Interviewer: The target is a bacterial cupin domain-containing protein.

Target sequence: MADSLKQEVKIERLIETSNAWDGSSLPAYPQTQPVITINKYTFPPHSVTNLHLHKIINCGVILRGTLTVVSEDGTSKSFHAGDPIVETVGTIHHGENRGDEDVVVLMFYAGDGITPLSFPADNQSK

Starting minibinder: DESEEKYEERIEELDELYEEMIDVIFEYLDEDDPKSKEMERKLRKIYEKKLKKIKKNPNMKKKDFERLINEFKKEYREILRKYIEENI

Folding the sequences together gives this model.
Amino acid sequence: MADSLKQEVKIERLIETSNAWDGSSLPAYPQTQPVITINKYTFPPHSVTNLHLHKIINCGVILRGTLTVVSEDGTSKSFHAGDPIVETVGTIHHGENRGDEDVVVLMFYAGDGITPLSFPADNQSK
Amino acid sequence: DESEEKYEERIEELDELYEEMIDVIFEYLDEDDPKSKEMERKLRKIYEKKLKKIKKNPNMKKKDFERLINEFKKEYREILRKYIEENI
């Protein structure tokens, strides 16, 4: 953590890791020209996403509410407003808003310009 | 300007990129899905146009080739967006 400037910029390191939230190792960054995508997701109360996986590194921050992420093996973790999230890569999972308010999440994707941001679990054969 | 060796490398690079894009489409959607067939048809048409441009300009400048490749990647991403909804 860098020292705070006495009158200007304050720095807080929210996360520094080579592992996703479930402890799994992240893959390498793309070795080709990257294509960055930033999506803002709003999860209405009690909503659940489809089962999916990512093949690219993606991470973000919870802007509002509490997001619960559940991996295929039942491992889960909840993320509150202000928390960083480093998503699992290669593991089927889904997201849930178990609460009564919207969950808002800002997600960054370190893409290669060719691989889709996510893959539905029922389309992973081939 | 570039040699005949660069021309052949450029044809190979384009072909490898096209094959990778096709592999991703079929990984995402079943090969027999009408949606994946239409994506493949559109992508093949674009690939053939790019290939023709390289063949018509065997001494293409490096920056012009890079622009052609970047344009191809952008057109591919538009196909992905149009035919594939992103869900979390």

All structures and binding outcomes here are computer predictions, not measurements.

In the binder's first helix, Met21 grazes target Ile114. What happens to affinity with Met21Phe?

Designer: Predicted affinity holds steady. The ring rests against Ile114, apparently to little benefit, so Met21 stays.

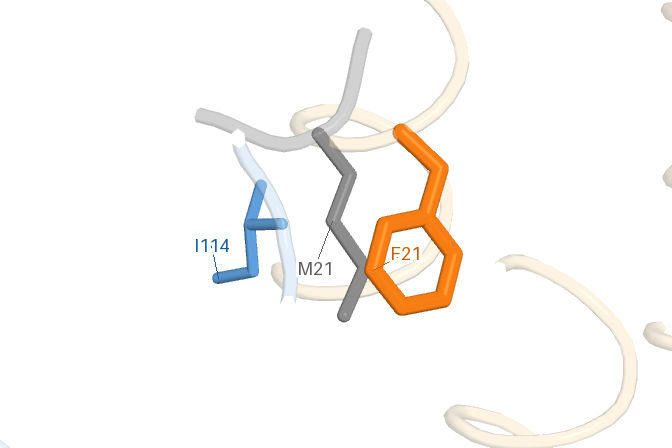
Met21Phe beside target Ile114, with old side chains gray, new ones orange and target residues blue. The close-ups each come from a single predicted structure, whose polar contacts are dashed; the description keeps to bonds found in a majority of the models.

Interviewer: Tyr28, on the same helix, lies against target Phe119 and Pro120. After Tyr28Met, how well does the binder bind?

Designer: Better, by prediction. Methionine keeps both contacts and adds target Pro116, perhaps because a flexible, nonpolar chain fits this hydrophobic loop more closely. This becomes the working design.

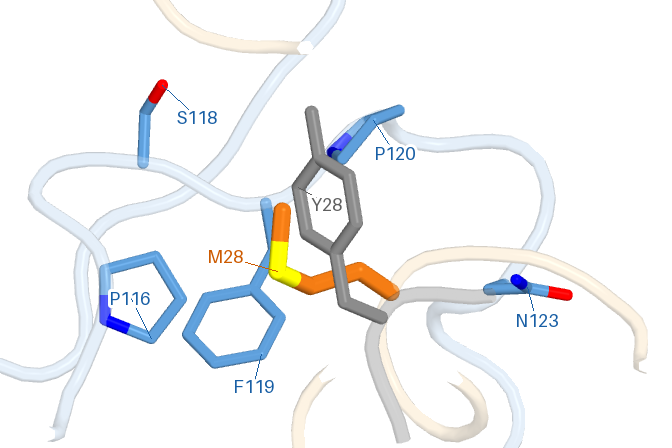
Tyr28Met with target Pro116, Phe119 and Pro120.

Interviewer: Leu80, in the third helix, touches target Pro116, while the terminal Ile88 skims target Thr49, Asn50 and Ser118. Might Leu80Val/Ile88Gln bind more poorly?

Designer: No, similar binding is expected. Valine still reaches Pro116, and Gln88 makes a backbone hydrogen bond with Asn50, so little seems lost. Neither edit is kept.

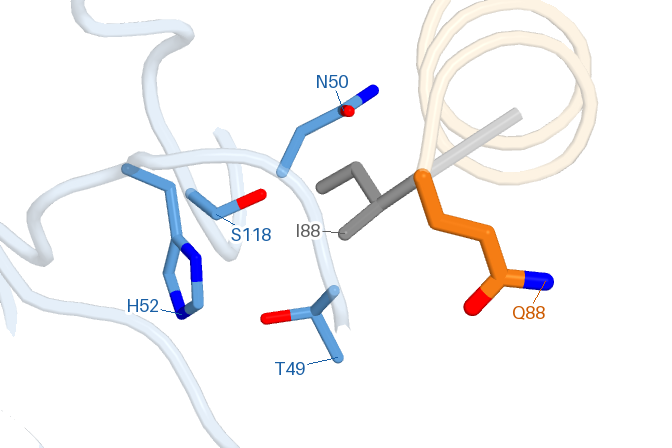
Ile88Gln near target Thr49, Asn50, His52 and Ser118.

Interviewer: Met28 covers target Pro116, Phe119 and Pro120. What does Met28Gln do to affinity?

Designer: Computed affinity falls. Glutamine holds only Phe119, and binder Glu27 loses its salt bridge to target Lys55. A polar amide probably suits this patch poorly, so methionine remains.

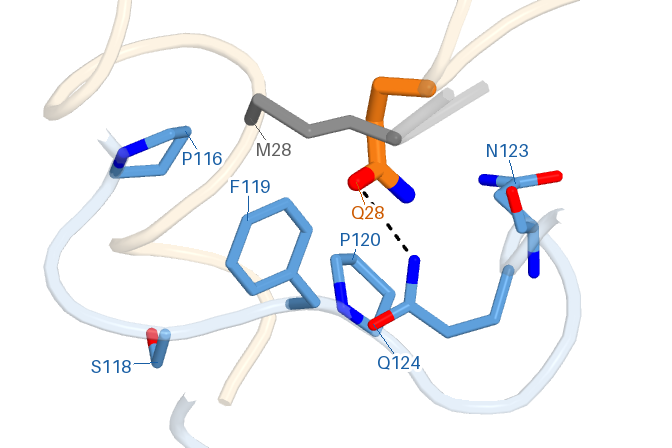
Met28Gln with target Pro116, Phe119 and Pro120.

Interviewer: Tyr76, in the third helix, leans on target Ile114 and hydrogen-bonds to its backbone; Leu80 meets Pro116. How does Tyr76Glu/Leu80Val fare?

Designer: It is predicted to bind far less well, with no reliable placement on the target. Valine was tolerated earlier, which casts suspicion on swapping a ring for a charge beside Ile114, though that edit isn't isolated. Both are dropped.

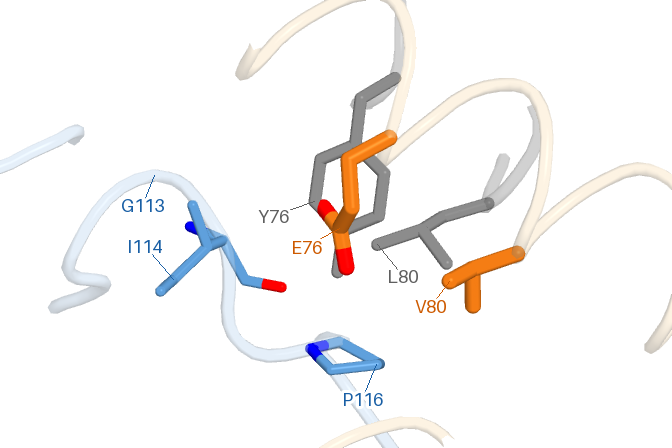
Tyr76Glu/Leu80Val with target Gly113, Ile114 and Pro116.

Interviewer: Asn87, in the binder's tail, only brushes target Asn50. Might Asn87Gln weaken binding?

Designer: No, the prediction is about the same. The longer amide is just as loosely engaged, and the edit is set aside.

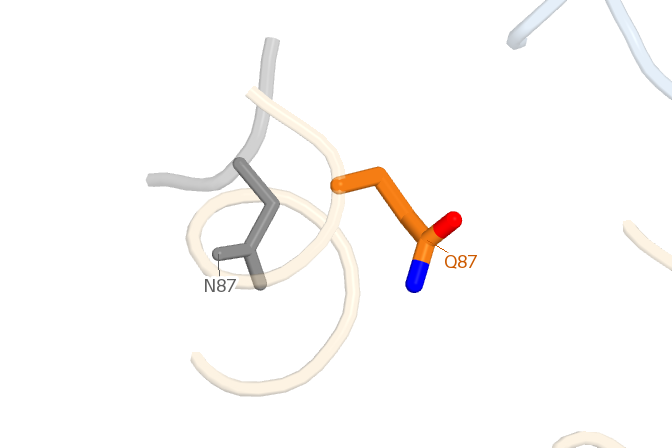
Asn87Gln, with no target residue close enough to draw.

Interviewer: Glu20, in the first helix, touches target Ile114. Arg77, in the third, lies against target Val35 and Gly113, hydrogen-bonding to the glycine's backbone. What happens with Glu20Asn/Arg77Asn?

Designer: Predicted affinity drops, and the binder shifts position. Asn20 has no lasting contact, and Asn77 keeps only the hydrogen bond. Shorter chains may lack the reach, but either edit could be responsible. Neither stays.

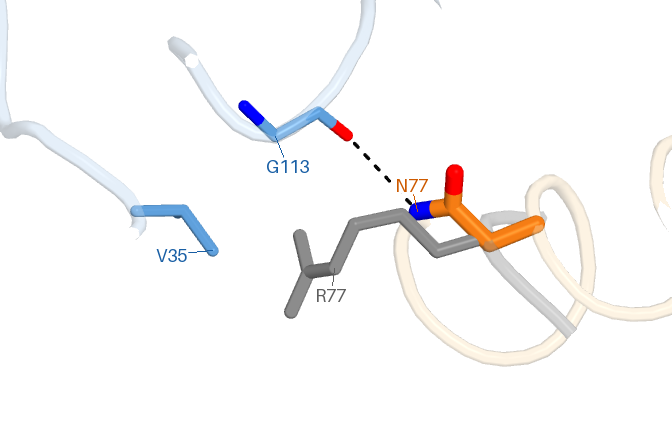
Arg77Asn beside target Val35 and Gly113.

Interviewer: Back to Asn87 and its faint contact with target Asn50. How well does Asn87Tyr bind?

Designer: Better than before, in the model. Tyrosine settles against Asn50, and binder Lys73 now meets target Ile114. Firmer seating of the tail may explain the gain. The working design now carries Met28 and Tyr87.

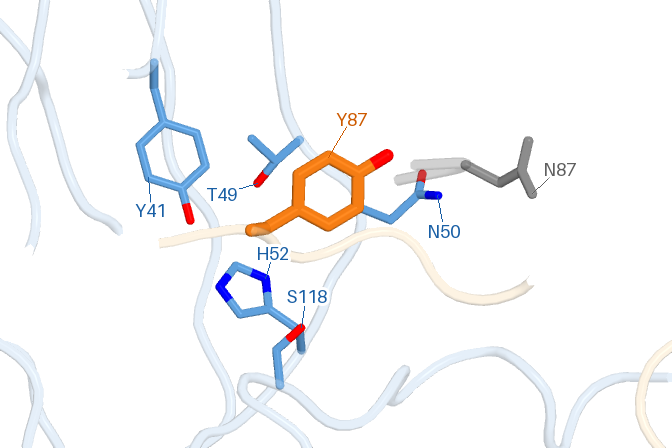
Asn87Tyr near target Thr49, Asn50 and His52, with the old binder overlaid on the new pose.

Interviewer: Glu27 pairs with target Lys55 and touches Phe119. Met28 spans Pro116, Phe119 and Pro120, with a backbone hydrogen bond to target Asn123. Might Glu27Tyr/Met28Gln bind more poorly?

Designer: Yes, much poorer binding is expected. Tyr27 loses both contacts and merely skims the target's end, while Gln28 loses Pro120. Met28Gln was already unfavorable alone, and the missing salt bridge may add to the cost. Both are discarded.

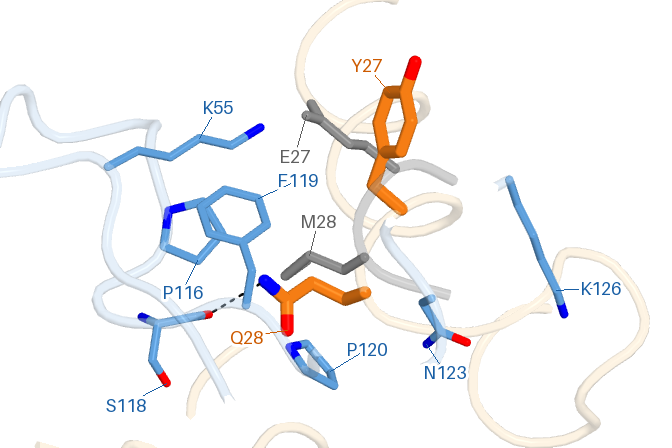
Glu27Tyr/Met28Gln with target Lys55, Phe119, Pro120 and Asn123.

Interviewer: Arg77 rests on target Val35 and Gly113. What does Arg77Glu do to affinity?

Designer: Predicted affinity falls sharply, despite new hydrogen bonds from the tail. Glutamate hardly reaches either residue and loses the bond to Gly113, plausibly because it is shorter and cannot donate to a backbone carbonyl. Arginine stays.

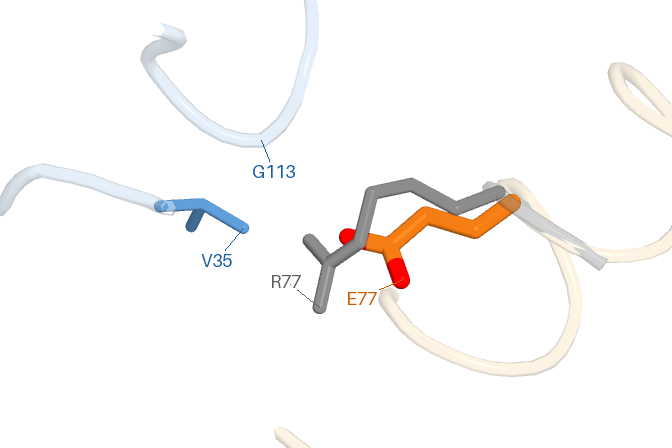
Arg77Glu beside target Val35 and Gly113.

Interviewer: Glu27 engages target Lys55 and Phe119, and Tyr76 holds target Ile114. After Glu27Phe/Tyr76Leu, how is binding?

Designer: Far weaker, by prediction, and no convincing bound arrangement emerges. These side chains can make neither the salt bridge nor the hydrogen bond, but their effects can't be separated. Neither is kept.

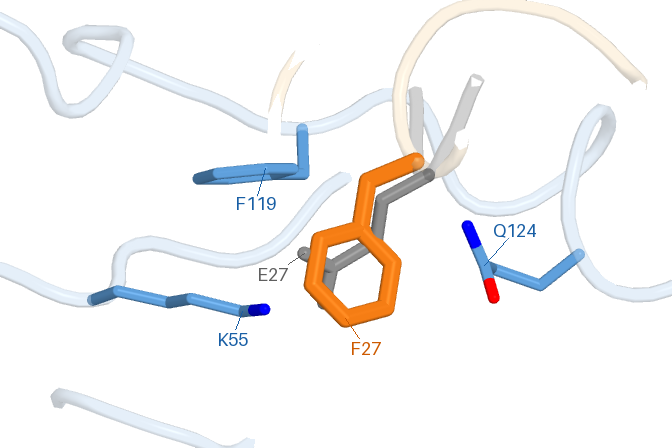
Glu27Phe with target Lys55, Phe119 and Gln124.

Interviewer: Tyr87 sits against target Asn50. Might Tyr87Phe bind more poorly?

Designer: No, it should be similar in the model. The ring meets target Thr49 instead, suggesting the hydroxyl is dispensable. Tyrosine remains.

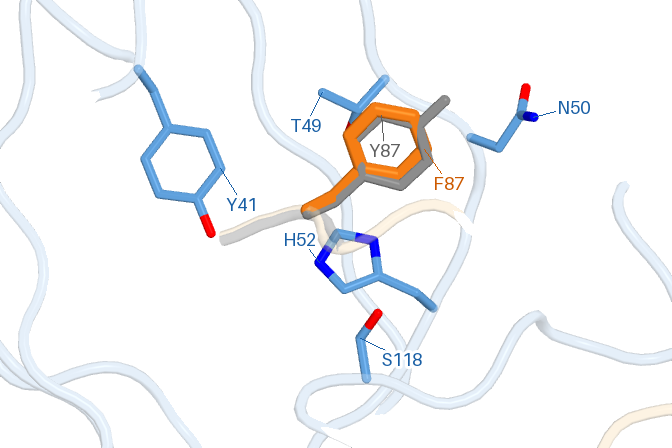
Tyr87Phe near target Thr49, Asn50 and His52.

Interviewer: What happens with Arg77Gln, where arginine contacts target Val35 and Gly113?

Designer: Computed affinity declines, so Arg77 stays. Glutamine preserves the hydrogen bond to Gly113 but loses the packing. Arginine's long stem apparently matters as well as its tip.

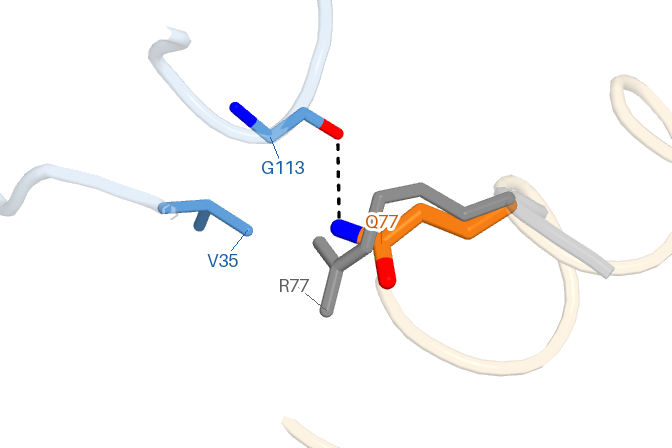
Arg77Gln beside target Val35 and Gly113.

Interviewer: And how well does Tyr87Thr bind, replacing the ring that meets target Asn50?

Designer: About as well, by prediction. Threonine touches target His52 and makes a backbone hydrogen bond with target Tyr109. The tail seems able to rearrange, so a ring isn't essential. The working design is unchanged.

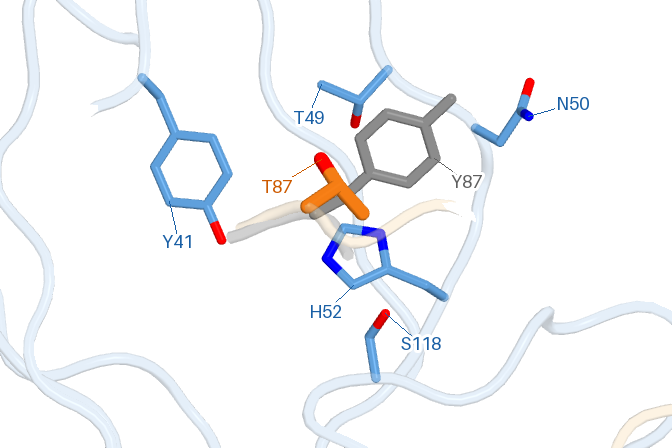
Tyr87Thr near target Thr49, Asn50 and His52.

Interviewer: Glu27 contacts target Lys55 and Phe119, and Tyr87 target Asn50. Might Glu27Phe/Tyr87Gln weaken binding?

Designer: Yes, a large loss is predicted. Phe27 keeps Phe119 but forfeits the salt bridge, and Gln87 finds no stable partner. Either loss could contribute, and both edits are dropped.

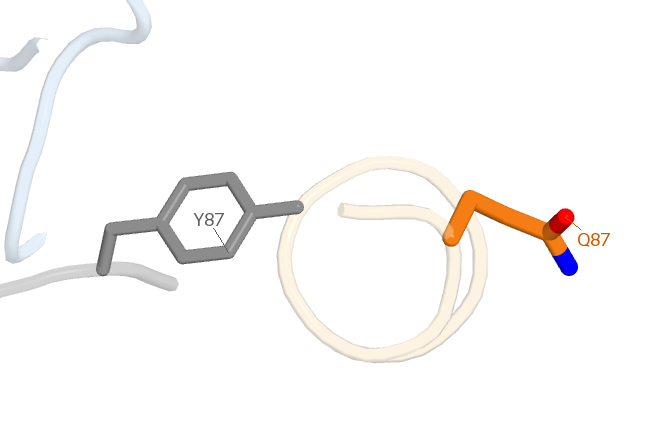
Tyr87Gln, with the old binder overlaid on the new pose and no target residue close enough to draw.

Interviewer: Ile88 now touches target Tyr41 and makes a backbone hydrogen bond with target His52. What does Ile88Lys do?

Designer: Predicted affinity falls. Lysine loses Tyr41 and only grazes His52, perhaps because a charge is unwelcome near that aromatic surface. It isn't kept.

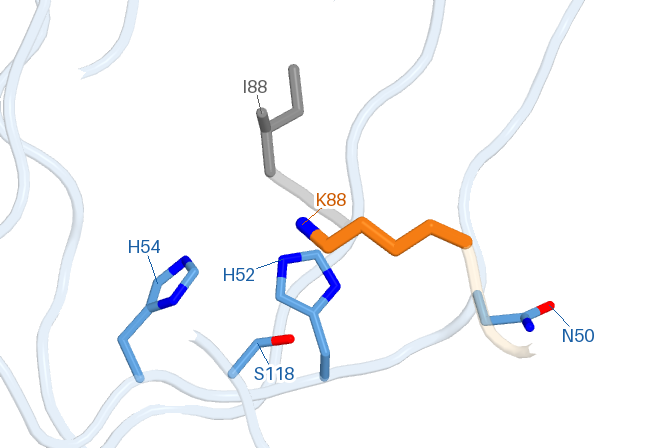
Ile88Lys near target Asn50, His52 and His54, with the old binder overlaid on the new pose.

Interviewer: Tyr76 packs against and hydrogen-bonds to target Ile114, while Ile88 meets Tyr41 and His52. How does Tyr76Trp/Ile88Leu bind?

Designer: Better, according to the prediction. Tryptophan, also an aromatic donor, preserves both interactions with Ile114. Leucine nestles among target Tyr41, Phe43, Leu67, Val105 and Met107, with backbone hydrogen bonds to His52 and His93. Filling that hydrophobic pocket could help, but neither edit can be credited alone. Both join the working design.

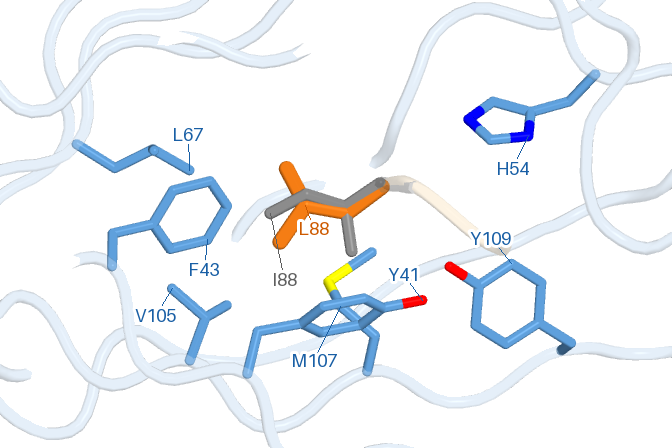
Ile88Leu among target Tyr41, Phe43, Leu67, Val105 and Met107.

Interviewer: Arg77 still holds target Val35 and Gly113. Tyr87 now contacts target Thr49, Asn50 and His52, with backbone hydrogen bonds to Tyr109 and Ser118. Might Arg77Ile/Tyr87Met bind more poorly?

Designer: Yes, far poorer binding is expected. Isoleucine only touches Gly113. Methionine meets target Pro120 and makes a backbone bond with Asn50, while the tail loses several others. Both sites seem to loosen, leaving the blame unresolved, and neither edit stays.

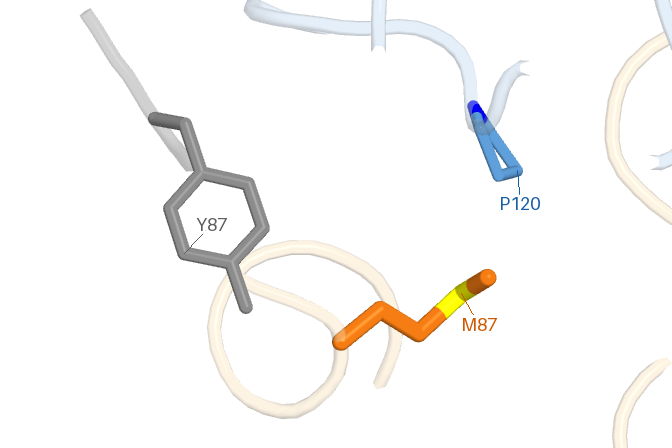
Tyr87Met near target Pro120, with the old binder overlaid on the new pose.

Interviewer: Leu17, in the first helix, touches target Ile114. What happens with Leu17Ile?

Designer: Predicted affinity holds steady. Isoleucine makes only glancing contact, which suggests a peripheral position. Leucine remains.

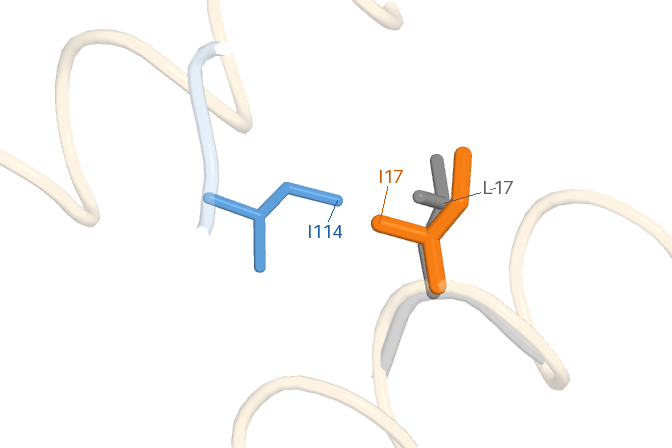
Leu17Ile beside target Ile114.

Interviewer: Which design is best overall?

Designer: The one carrying Tyr28Met/Tyr76Trp/Asn87Tyr/Ile88Leu. It is predicted to bind far better than the start, with a confidently modelled interface.

Final sequence: DESEEKYEERIEELDELYEEMIDVIFEMLDEDDPKSKEMERKLRKIYEKKLKKIKKNPNMKKKDFERLINEFKKEWREILRKYIEEYL

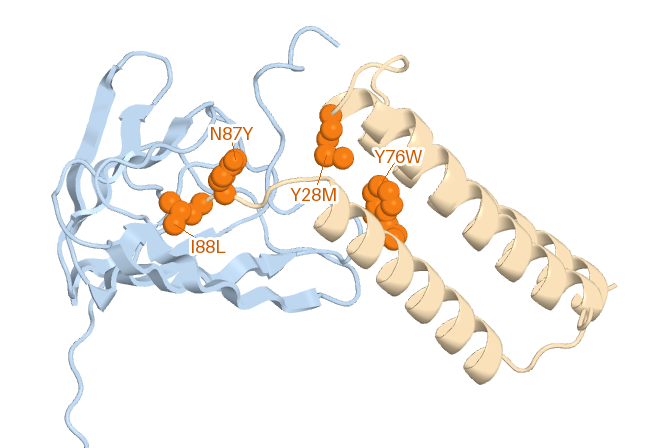
The final complex, with the target pale blue, the binder pale orange and side chains that differ from the start as orange spheres.

Interviewer: What does this target want from a binder?

Designer: The predictions favor two helices gripping the target loop from Gly113 to Pro120, with a tail reaching the pocket around target Tyr41.

On the helices, they favor flexible, nonpolar methionine at binder position 28 and arginine at 77, which offers both reach and a hydrogen bond. They also point to glutamate at 27, facing target Lys55, and an aromatic hydrogen-bond donor at 76, against target Ile114, although those positions changed only in paired edits.

In the tail, tyrosine, phenylalanine and threonine did comparably at 87. Leucine fills the pocket from 88, though its gain is shared with Trp76.

The predictions argue against glutamine at 28, shorter or acidic side chains at 77, lysine at 88, and giving up the salt bridge at 27 or the ring at 76.